The starting design is a 124-residue nanobody against thioredoxin from Bacillales, and it sits across a patch of strands and neighbouring helix, using all three CDRs.

Target sequence: MQEYVELTELLTDIEGHPLSLLFIKTANCGVCDVTYVRTVELLKQYPQVKSMVASMEKMPNLSGEFLVFTAPAILLFMDGKEVFRQARFVSFDKLENVLKLTVDAT

Starting binder: QVQLQESGGGLVQPGGSLRLSCAASGFTFSDAAMSWVRQAPGEGREWVSDINWNGKIKFYADSVKGRFTIARDNVKNTLYLLMDSLKSDDTAVYYCARAKFSIYEGDLDELDHWGQGTQVTVSS

Here is the predicted structure of the unmutated complex.
Amino acid sequence: MQEYVELTELLTDIEGHPLSLLFIKTANCGVCDVTYVRTVELLKQYPQVKSMVASMEKMPNLSGEFLVFTAPAILLFMDGKEVFRQARFVSFDKLENVLKLTVDAT
Amino acid sequence: QVQLQESGGGLVQPGGSLRLSCAASGFTFSDAAMSWVRQAPGEGREWVSDINWNGKIKFYADSVKGRFTIARDNVKNTLYLLMDSLKSDDTAVYYCARAKFSIYEGDLDELDHWGQGTQVTVSS
């Protein structure tokens, strides 16, 4: 995944791609690390999805922009607008289902 | 103020069909993901279906997949649920709801506004 530290660059790339996924993490989060690895593995099947990662510590305005207050969080965007999110507990069955549907709709 | 008003419920025989409508006002309907949720007598609320803001992405609970169709008309600010092949297990109050952010498969805490519901009764 491409890492972002500037909100403006993140927002530009979300709007610049037909499909994008934002992974939000925090420091010292073992669940974030496990979830990140599984998300990267899943996304190998969906190369059309722009994959992005951001840290709450490195981008302080991230939480206020997306209204995300827990980690890990996964947000999916279609044409720059959010279509799906999960926070704290990520169901990979649901995530894969929504990825398939969004790819098929584009 | 956000308002959601369901209609189209009623009494129907098993195998029958109904179309539910939800009139939306007080917000930009075409920006919002929407859901149908149902509650059978004496039961908790059960998520039924989601649709994203432009109507291209739809989810269904396994219990209704292949029988129910969610749709929206962003010109008329109306959400629909087309229910076919109805069973007695489908008897419930059906609620139209707005998602806080996006499509929301099965997590009712992500729904911030609810209609008053419309009763669907499938006679046995």
């Amino acid at each position: 995944m491409q890492e972002y530290v500037e909100l403006t660059e993140l927002l530009t790339d979300i709007e610049g791609h037909p499909l994008s996924l934002l992974f939000i993490k925090t420091a010292n989060c073992g669940v974030c690390d496990v979830t990140y690895v599984r998300t990267v593995e899943l996304l190998k099947q969906y190369p059309q999805v722009k994959s992005m990662v951001a840290s709450m510590e490195k981008m302080p305005n991230l939480s206020g922009e997306f209204l995300v207050f827990t980690a890990p969080a996964i947000l999916l965007f279609m044409d720059g607008k959010e279509v799906f999110r999960q926070a704290r507990f990520v169901s990979f069955d649901k995530l894969e289902n929504v990825l398939k549907l969004t790819v098929d709709a584009t | 103020q956000v308002q959601l008003q369901e209609s189209g419920g009623g009494l129907v025989q098993p195998g029958g069909s109904l179309r539910l409508s939800c009139a939306a006002s007080g917000f930009t309907f075409s920006d919002a993901a929407m859901s149908w949720v149902r509650q059978a007598p004496g039961e908790g609320r059960e998520w039924v279906s989601d649709i994203n803001w432009n109507g291209k992405i739809k989810f269904y609970a396994d219990s209704v997949k292949g029988r129910f169709t969610i749709a929206r008309d962003n010109v008329k600010n109306t959400l629909y649920l087309l229910m076919d092949s109805l069973k007695s297990d489908d008897t419930a109050v059906y609620y139209c709801a707005r998602a806080k952010f996006s499509i929301y498969e099965g997590d009712l805490d992500e729904l911030d506004h609810w209609g008053q519901g419309t009763q669907v009764t499938v006679s046995s």

Numbering runs sequentially along each chain and follows no antibody scheme. The binder's Asp31 in CDR1 forms a salt bridge with target Lys81, which also lies against Trp53 of CDR2. Further along CDR2, Ile57 and Phe59 cover a largely hydrophobic target surface made of Met78, Val98, Leu101 and Thr102.

In CDR3, Phe101 rests against target Leu67 and Arg85, while Ser102 hydrogen bonds to target Glu82 and the backbone of Phe84 and Arg85. Binder Ile103 pairs its backbone with that of target Val83, and binder Glu105 leans on target Lys94. All structures and binding effects here are computed rather than measured, so they may be mistaken.

The first candidate, F101E+E105T, shows greatly reduced predicted binding. It replaces the ring that lies on target Leu67 and Arg85 with a carboxylate and shortens the side chain beside target Lys94. The binder can no longer be placed reliably, so there are no new contacts to read, and the two substitutions cannot be judged separately.

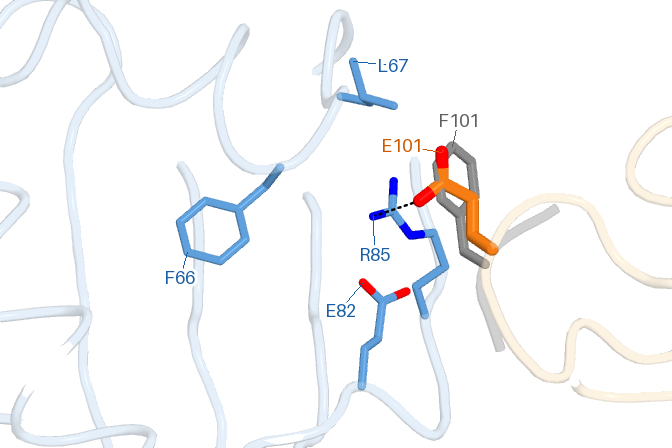
F101E is shown with the old side chain in gray, the new one in orange, and target Phe66, Leu67, Glu82 and Arg85 in blue. Each close-up shows one of several predicted models, with close polar atoms joined by dashes; the text goes by what most predictions agree on, which may be fewer bonds.

In this model, I57S appears to leave the binder far worse at binding the target. Ile57 sits among target Met78, Leu101 and Thr102, and with serine there the pose becomes uncertain. A small hydroxyl side chain probably covers this greasy surface poorly.

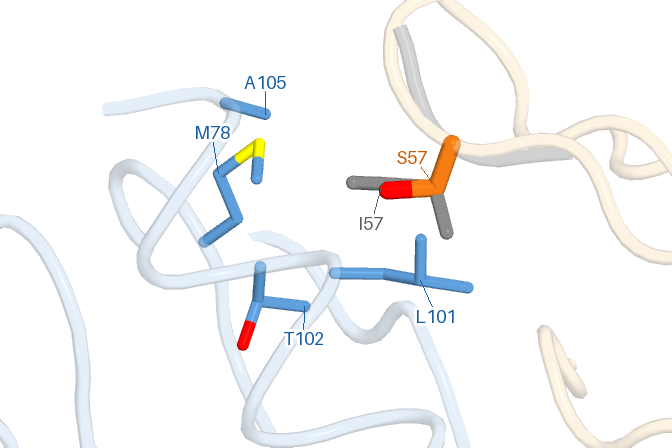
I57S is laid onto the earlier design's pose, beside target Met78, Leu101, Thr102 and Ala105.

What W53V+S102I produces is much weaker predicted binding, with no dependable placement on the target. The binder gives up both the indole against target Lys81 and the serine hydroxyl beside target Glu82. Lost aromatic surface or added bulk near the strand could be responsible, but the pair does not tell us which.

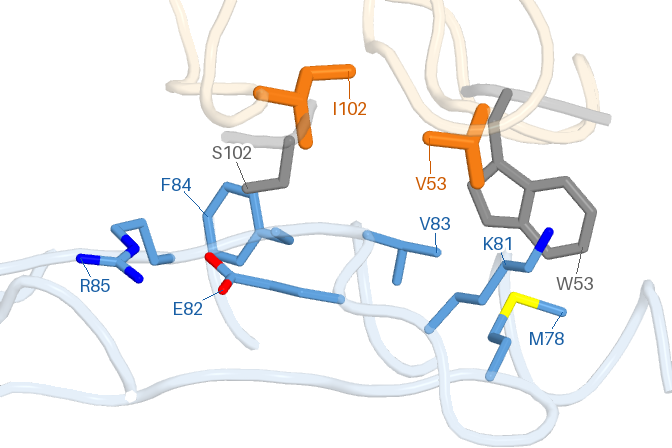
W53V+S102I is shown with target Met78 and the stretch from Lys81 to Arg85.

If the binder carries S30K+I57N, it is expected to bind far less strongly. Ser30 only grazes target Lys81, whereas Ile57 is well seated on the hydrophobic patch, and the candidate has no clear binding mode. A polar amide at 57 would plausibly suffer as serine does, although the new lysine may also contribute.

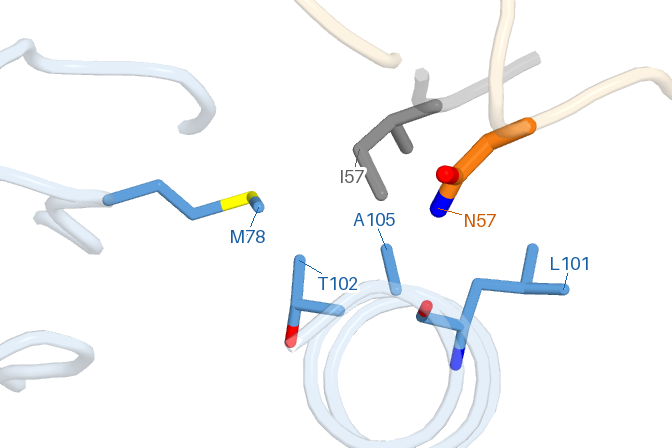
The I57N substitution is shown near target Met78, Leu101, Thr102 and Ala105.

The I57L candidate shows essentially unchanged predicted binding. Leucine keeps the contacts with target Leu101 and Thr102 and trades Met78 for Val83, while binder Tyr104 picks up target Gln86. An aliphatic side chain of the same size seems to do the same job. With nothing gained overall, the starting design remains the running best.

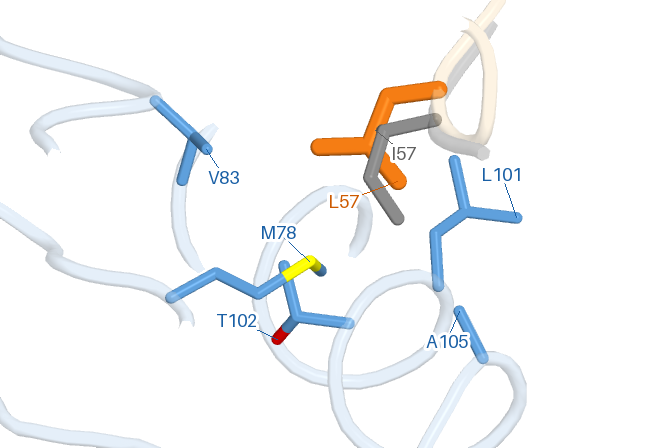
I57L is shown among target Met78, Val83, Leu101, Thr102 and Ala105.

In this model, S102G+Y104S makes the binder far better at binding the target, and both substitutions are carried forward. Gly102 gives up the serine's hydrogen bonds and only brushes target Glu82, Val83 and Phe84. Tyr104 has no persistent partner in the starting design, and Ser104 just reaches target Lys94.

Those contacts do not explain such a large gain. Glycine may let CDR3 settle more comfortably along the strand, or removing the tyrosine ring may help the loop, but neither substitution is isolated here. Either way, hydrogen bonds in a model do not prove that a residue should stay.

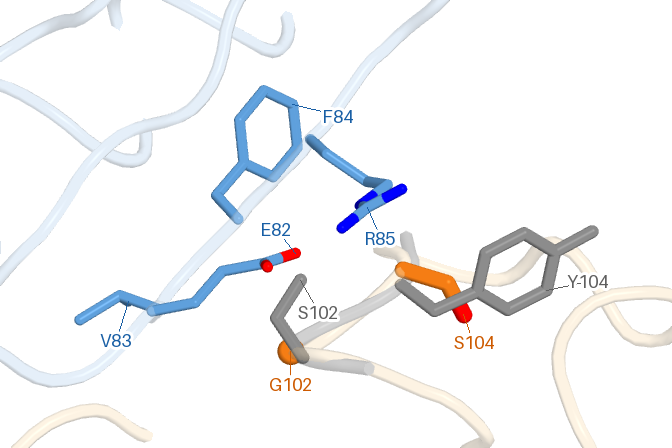
S102G+Y104S is shown alongside target Glu82, Val83, Phe84 and Arg85.

What I57Y produces, against this new running best, is much weaker modelled binding. The isoleucine's fit against target Met78, Leu101 and Thr102 gives way to an unresolved pose. Tyrosine offers plenty of nonpolar surface, so the likely lesson is that size and shape matter here along with hydrophobicity.

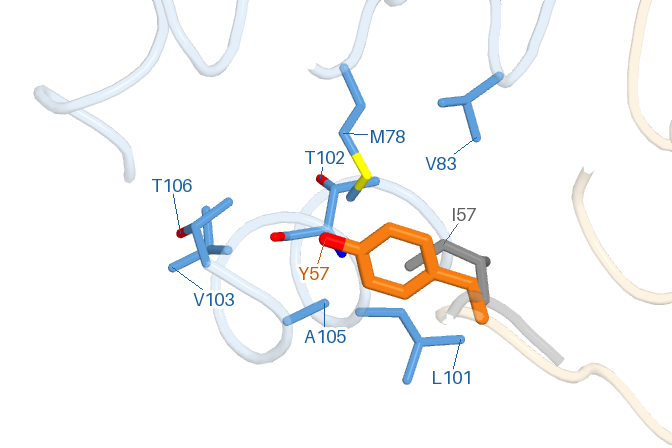
I57Y is laid onto the earlier design's pose, with target residues including Met78, Val83, Leu101 and Thr102.

With F101N, the binder is predicted to hold the target much less strongly. Asn101 still meets target Arg85 but loses Leu67. Elsewhere, binder Lys56 gains a contact with target Ala105, while binder Glu105 loses the backbone hydrogen bond to target Lys94 and the hydrogen bond to Asn97 that it makes in the running best. A small amide apparently cannot span what the ring does, and the disturbance seems to spread along CDR3.

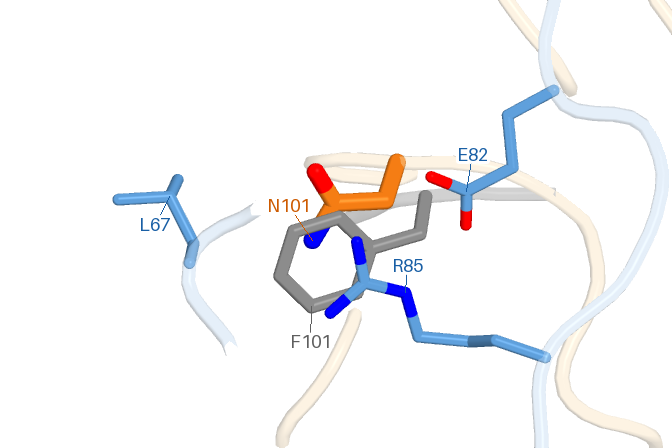
F101N is shown with target Leu67, Glu82 and Arg85.

The F101L candidate shows sharply reduced binding in the prediction. Where phenylalanine bridges target Leu67 and Arg85, leucine yields no trustworthy pose. Hydrophobicity alone therefore looks insufficient, perhaps because a flat ring lies against an arginine better than a branched chain can.

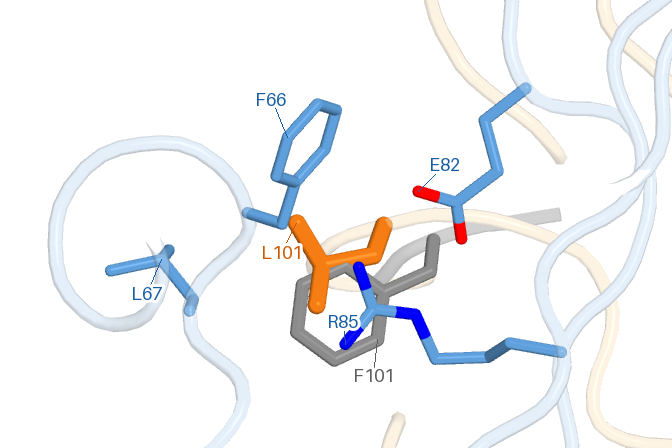
F101L is shown with target Phe66, Leu67, Glu82 and Arg85.

As modelled, N54Y+I103F leaves the binder far worse at binding, and its position on the target becomes doubtful. Asn54 only skims target Met78, while Ile103 both presses against target Val83 and pairs with its backbone. A phenyl ring at 103 might crowd that pairing, but the tyrosine at 54 also adds bulk and cannot be ruled out.

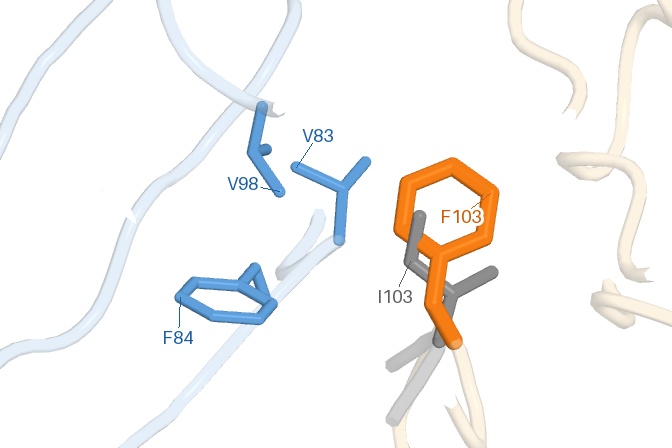
The I103F substitution is shown beside target Val83, Phe84 and Val98.

What F101I produces is far weaker predicted binding. The ring's contacts with target Leu67 and Arg85 go, and no convincing arrangement replaces them. Taken with leucine and asparagine, this suggests that the site depends on the reach or flat aromatic face of phenylalanine.

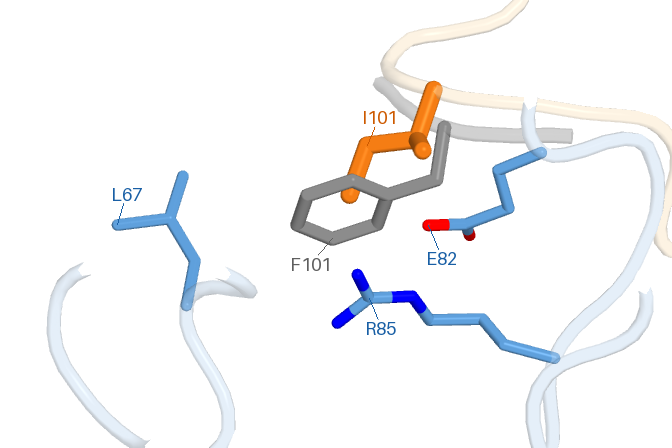
F101I is shown near target Leu67, Glu82 and Arg85.

If the binder takes S104I, it is expected to bind more strongly, and this candidate becomes the running best. Ser104 lightly touches target Lys94, whereas Ile104 has no consistent target contact, although binder Lys56 now lies against target Met78. The benefit may be indirect, with a β-branched residue limiting the shapes CDR3 can adopt.

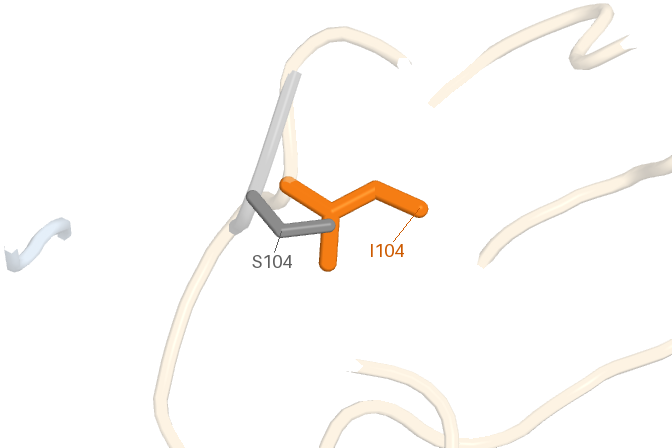
S104I is shown with no target residue close enough to be drawn.

The F59T candidate shows improved predicted binding and is carried forward in turn. Phe59 lies against target Asn97, Val98 and Leu101, while the smaller threonine only grazes Asn97 and Leu101. Meanwhile, binder Glu105 gains a contact with target Phe84. One reading is that less bulk against the helix lets CDR3 seat better, outweighing the contact lost.

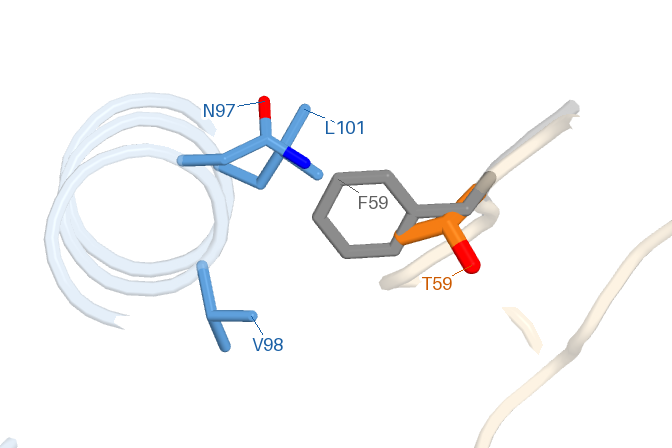
F59T is shown facing target Asn97, Val98 and Leu101.

In this model, I57L+T59F appears to leave the binder worse at binding the target. Leu57 keeps target Met78, Val83 and Thr102 but loses Leu101. The restored Phe59 covers target Val98 and Leu101, and binder Glu105 loses target Phe84. Since T59F undoes the preceding gain and I57L is neutral in the starting design, the phenylalanine is the likelier cause.

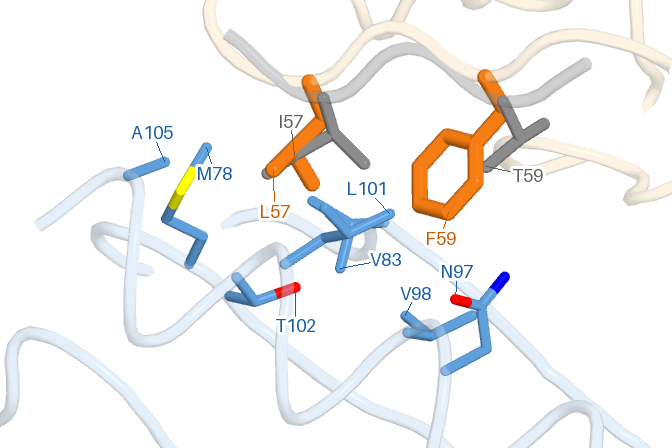
I57L+T59F is shown with target residues including Met78, Val83, Val98, Leu101 and Thr102.

What E110Y produces is about the same predicted binding. Binder Glu110 makes only glancing contact with target Arg85, and tyrosine settles more fully against it. The added packing may simply offset a lost charge attraction, and the running best keeps its glutamate.

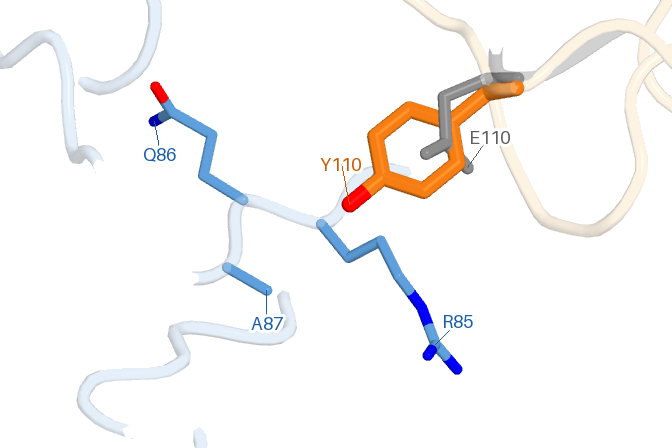
E110Y is shown beside target Arg85, Gln86 and Ala87.

With I104M, the binder is expected to bind less strongly. In the running best, Ile104 now brushes target Phe84, while methionine instead brushes Arg85 and Lys94. Such faint contacts explain little, but the result fits the idea that a flexible, unbranched side chain supports the loop less well.

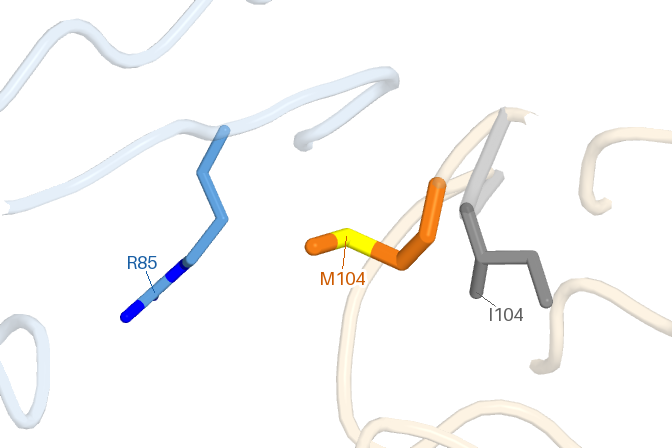
I104M is shown with target Arg85.

The I104R candidate shows reduced predicted binding. Arginine keeps a light touch on target Phe84 and adds one on Arg85. Binder Gly102 gains a backbone hydrogen bond to target Glu82, but binder Lys56 loses target Met78. Flexibility may again be the cost, possibly compounded by placing a positive charge near the target's arginine.

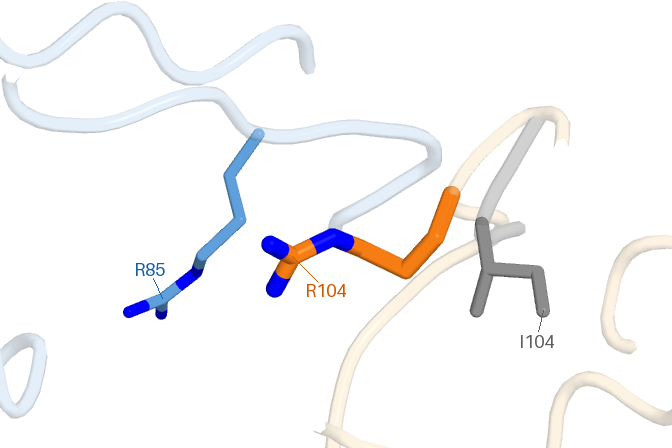
I104R is shown with target Arg85.

In this model, I103V appears to leave the binder no better or worse at binding the target. Valine preserves the backbone pairing with target Val83 and the contacts with Val83, Phe84 and Val98. The extra carbon of isoleucine seems dispensable, but removing it brings no advantage, so Ile103 stays.

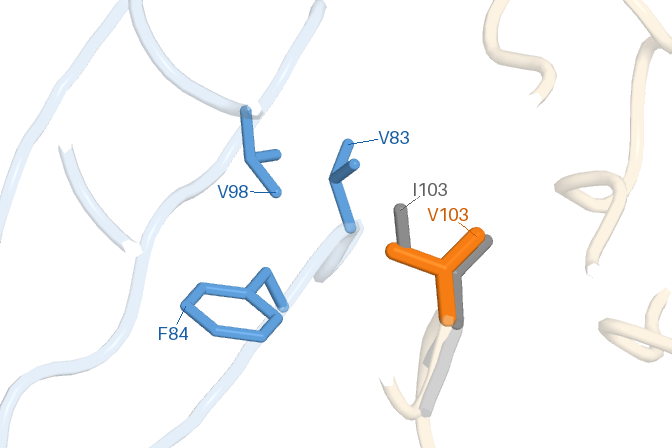
I103V is shown against target Val83, Phe84 and Val98.

The best design overall is F59T+S102G+Y104I relative to the start. It is predicted to bind far better than the starting design, and its interface is modelled with confidence.

Final binder: QVQLQESGGGLVQPGGSLRLSCAASGFTFSDAAMSWVRQAPGEGREWVSDINWNGKIKTYADSVKGRFTIARDNVKNTLYLLMDSLKSDDTAVYYCARAKFGIIEGDLDELDHWGQGTQVTVSS

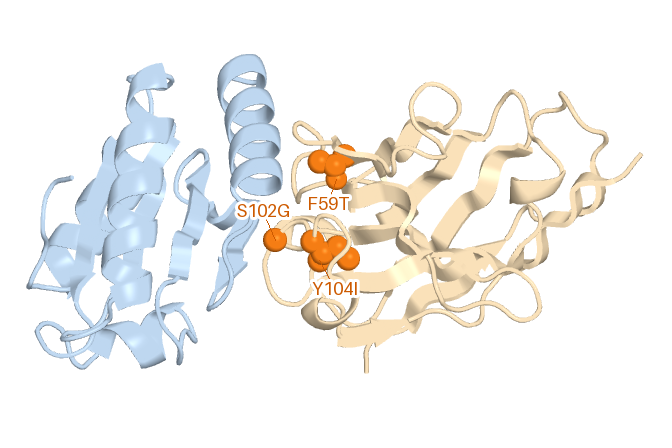
The whole final complex is shown with the target in pale blue, the binder in pale orange, and the side chains that differ from the start as orange spheres.

For this target, the predictions favor an interface carried by binder positions 57, 101 and 103. Position 57 wants a medium aliphatic side chain, isoleucine or leucine, on the patch around target Met78, Val83, Leu101 and Thr102. Position 101 wants phenylalanine across target Leu67 and Arg85. Position 103 takes isoleucine or valine, with its backbone paired to target Val83. Around these, binder Asp31 and Trp53 hold target Lys81, binder Lys56 meets target Met78, and binder Glu105 engages target Phe84, Lys94, Asn97 and Val98, though none of these supporting residues is tested alone.

The predictions also favor threonine over phenylalanine at binder position 59, and a CDR3 that combines Gly102 with Ile104, bearing in mind that the glycine arrives only as part of a pair. They argue against small polar or bulky aromatic residues at 57, aliphatic or polar replacements for the ring at 101, and long flexible side chains at 104. Extra contact around the edges is no guarantee of better predicted binding, so the priority is to keep the central side chains well matched and leave CDR3 room to lie along the target's strand.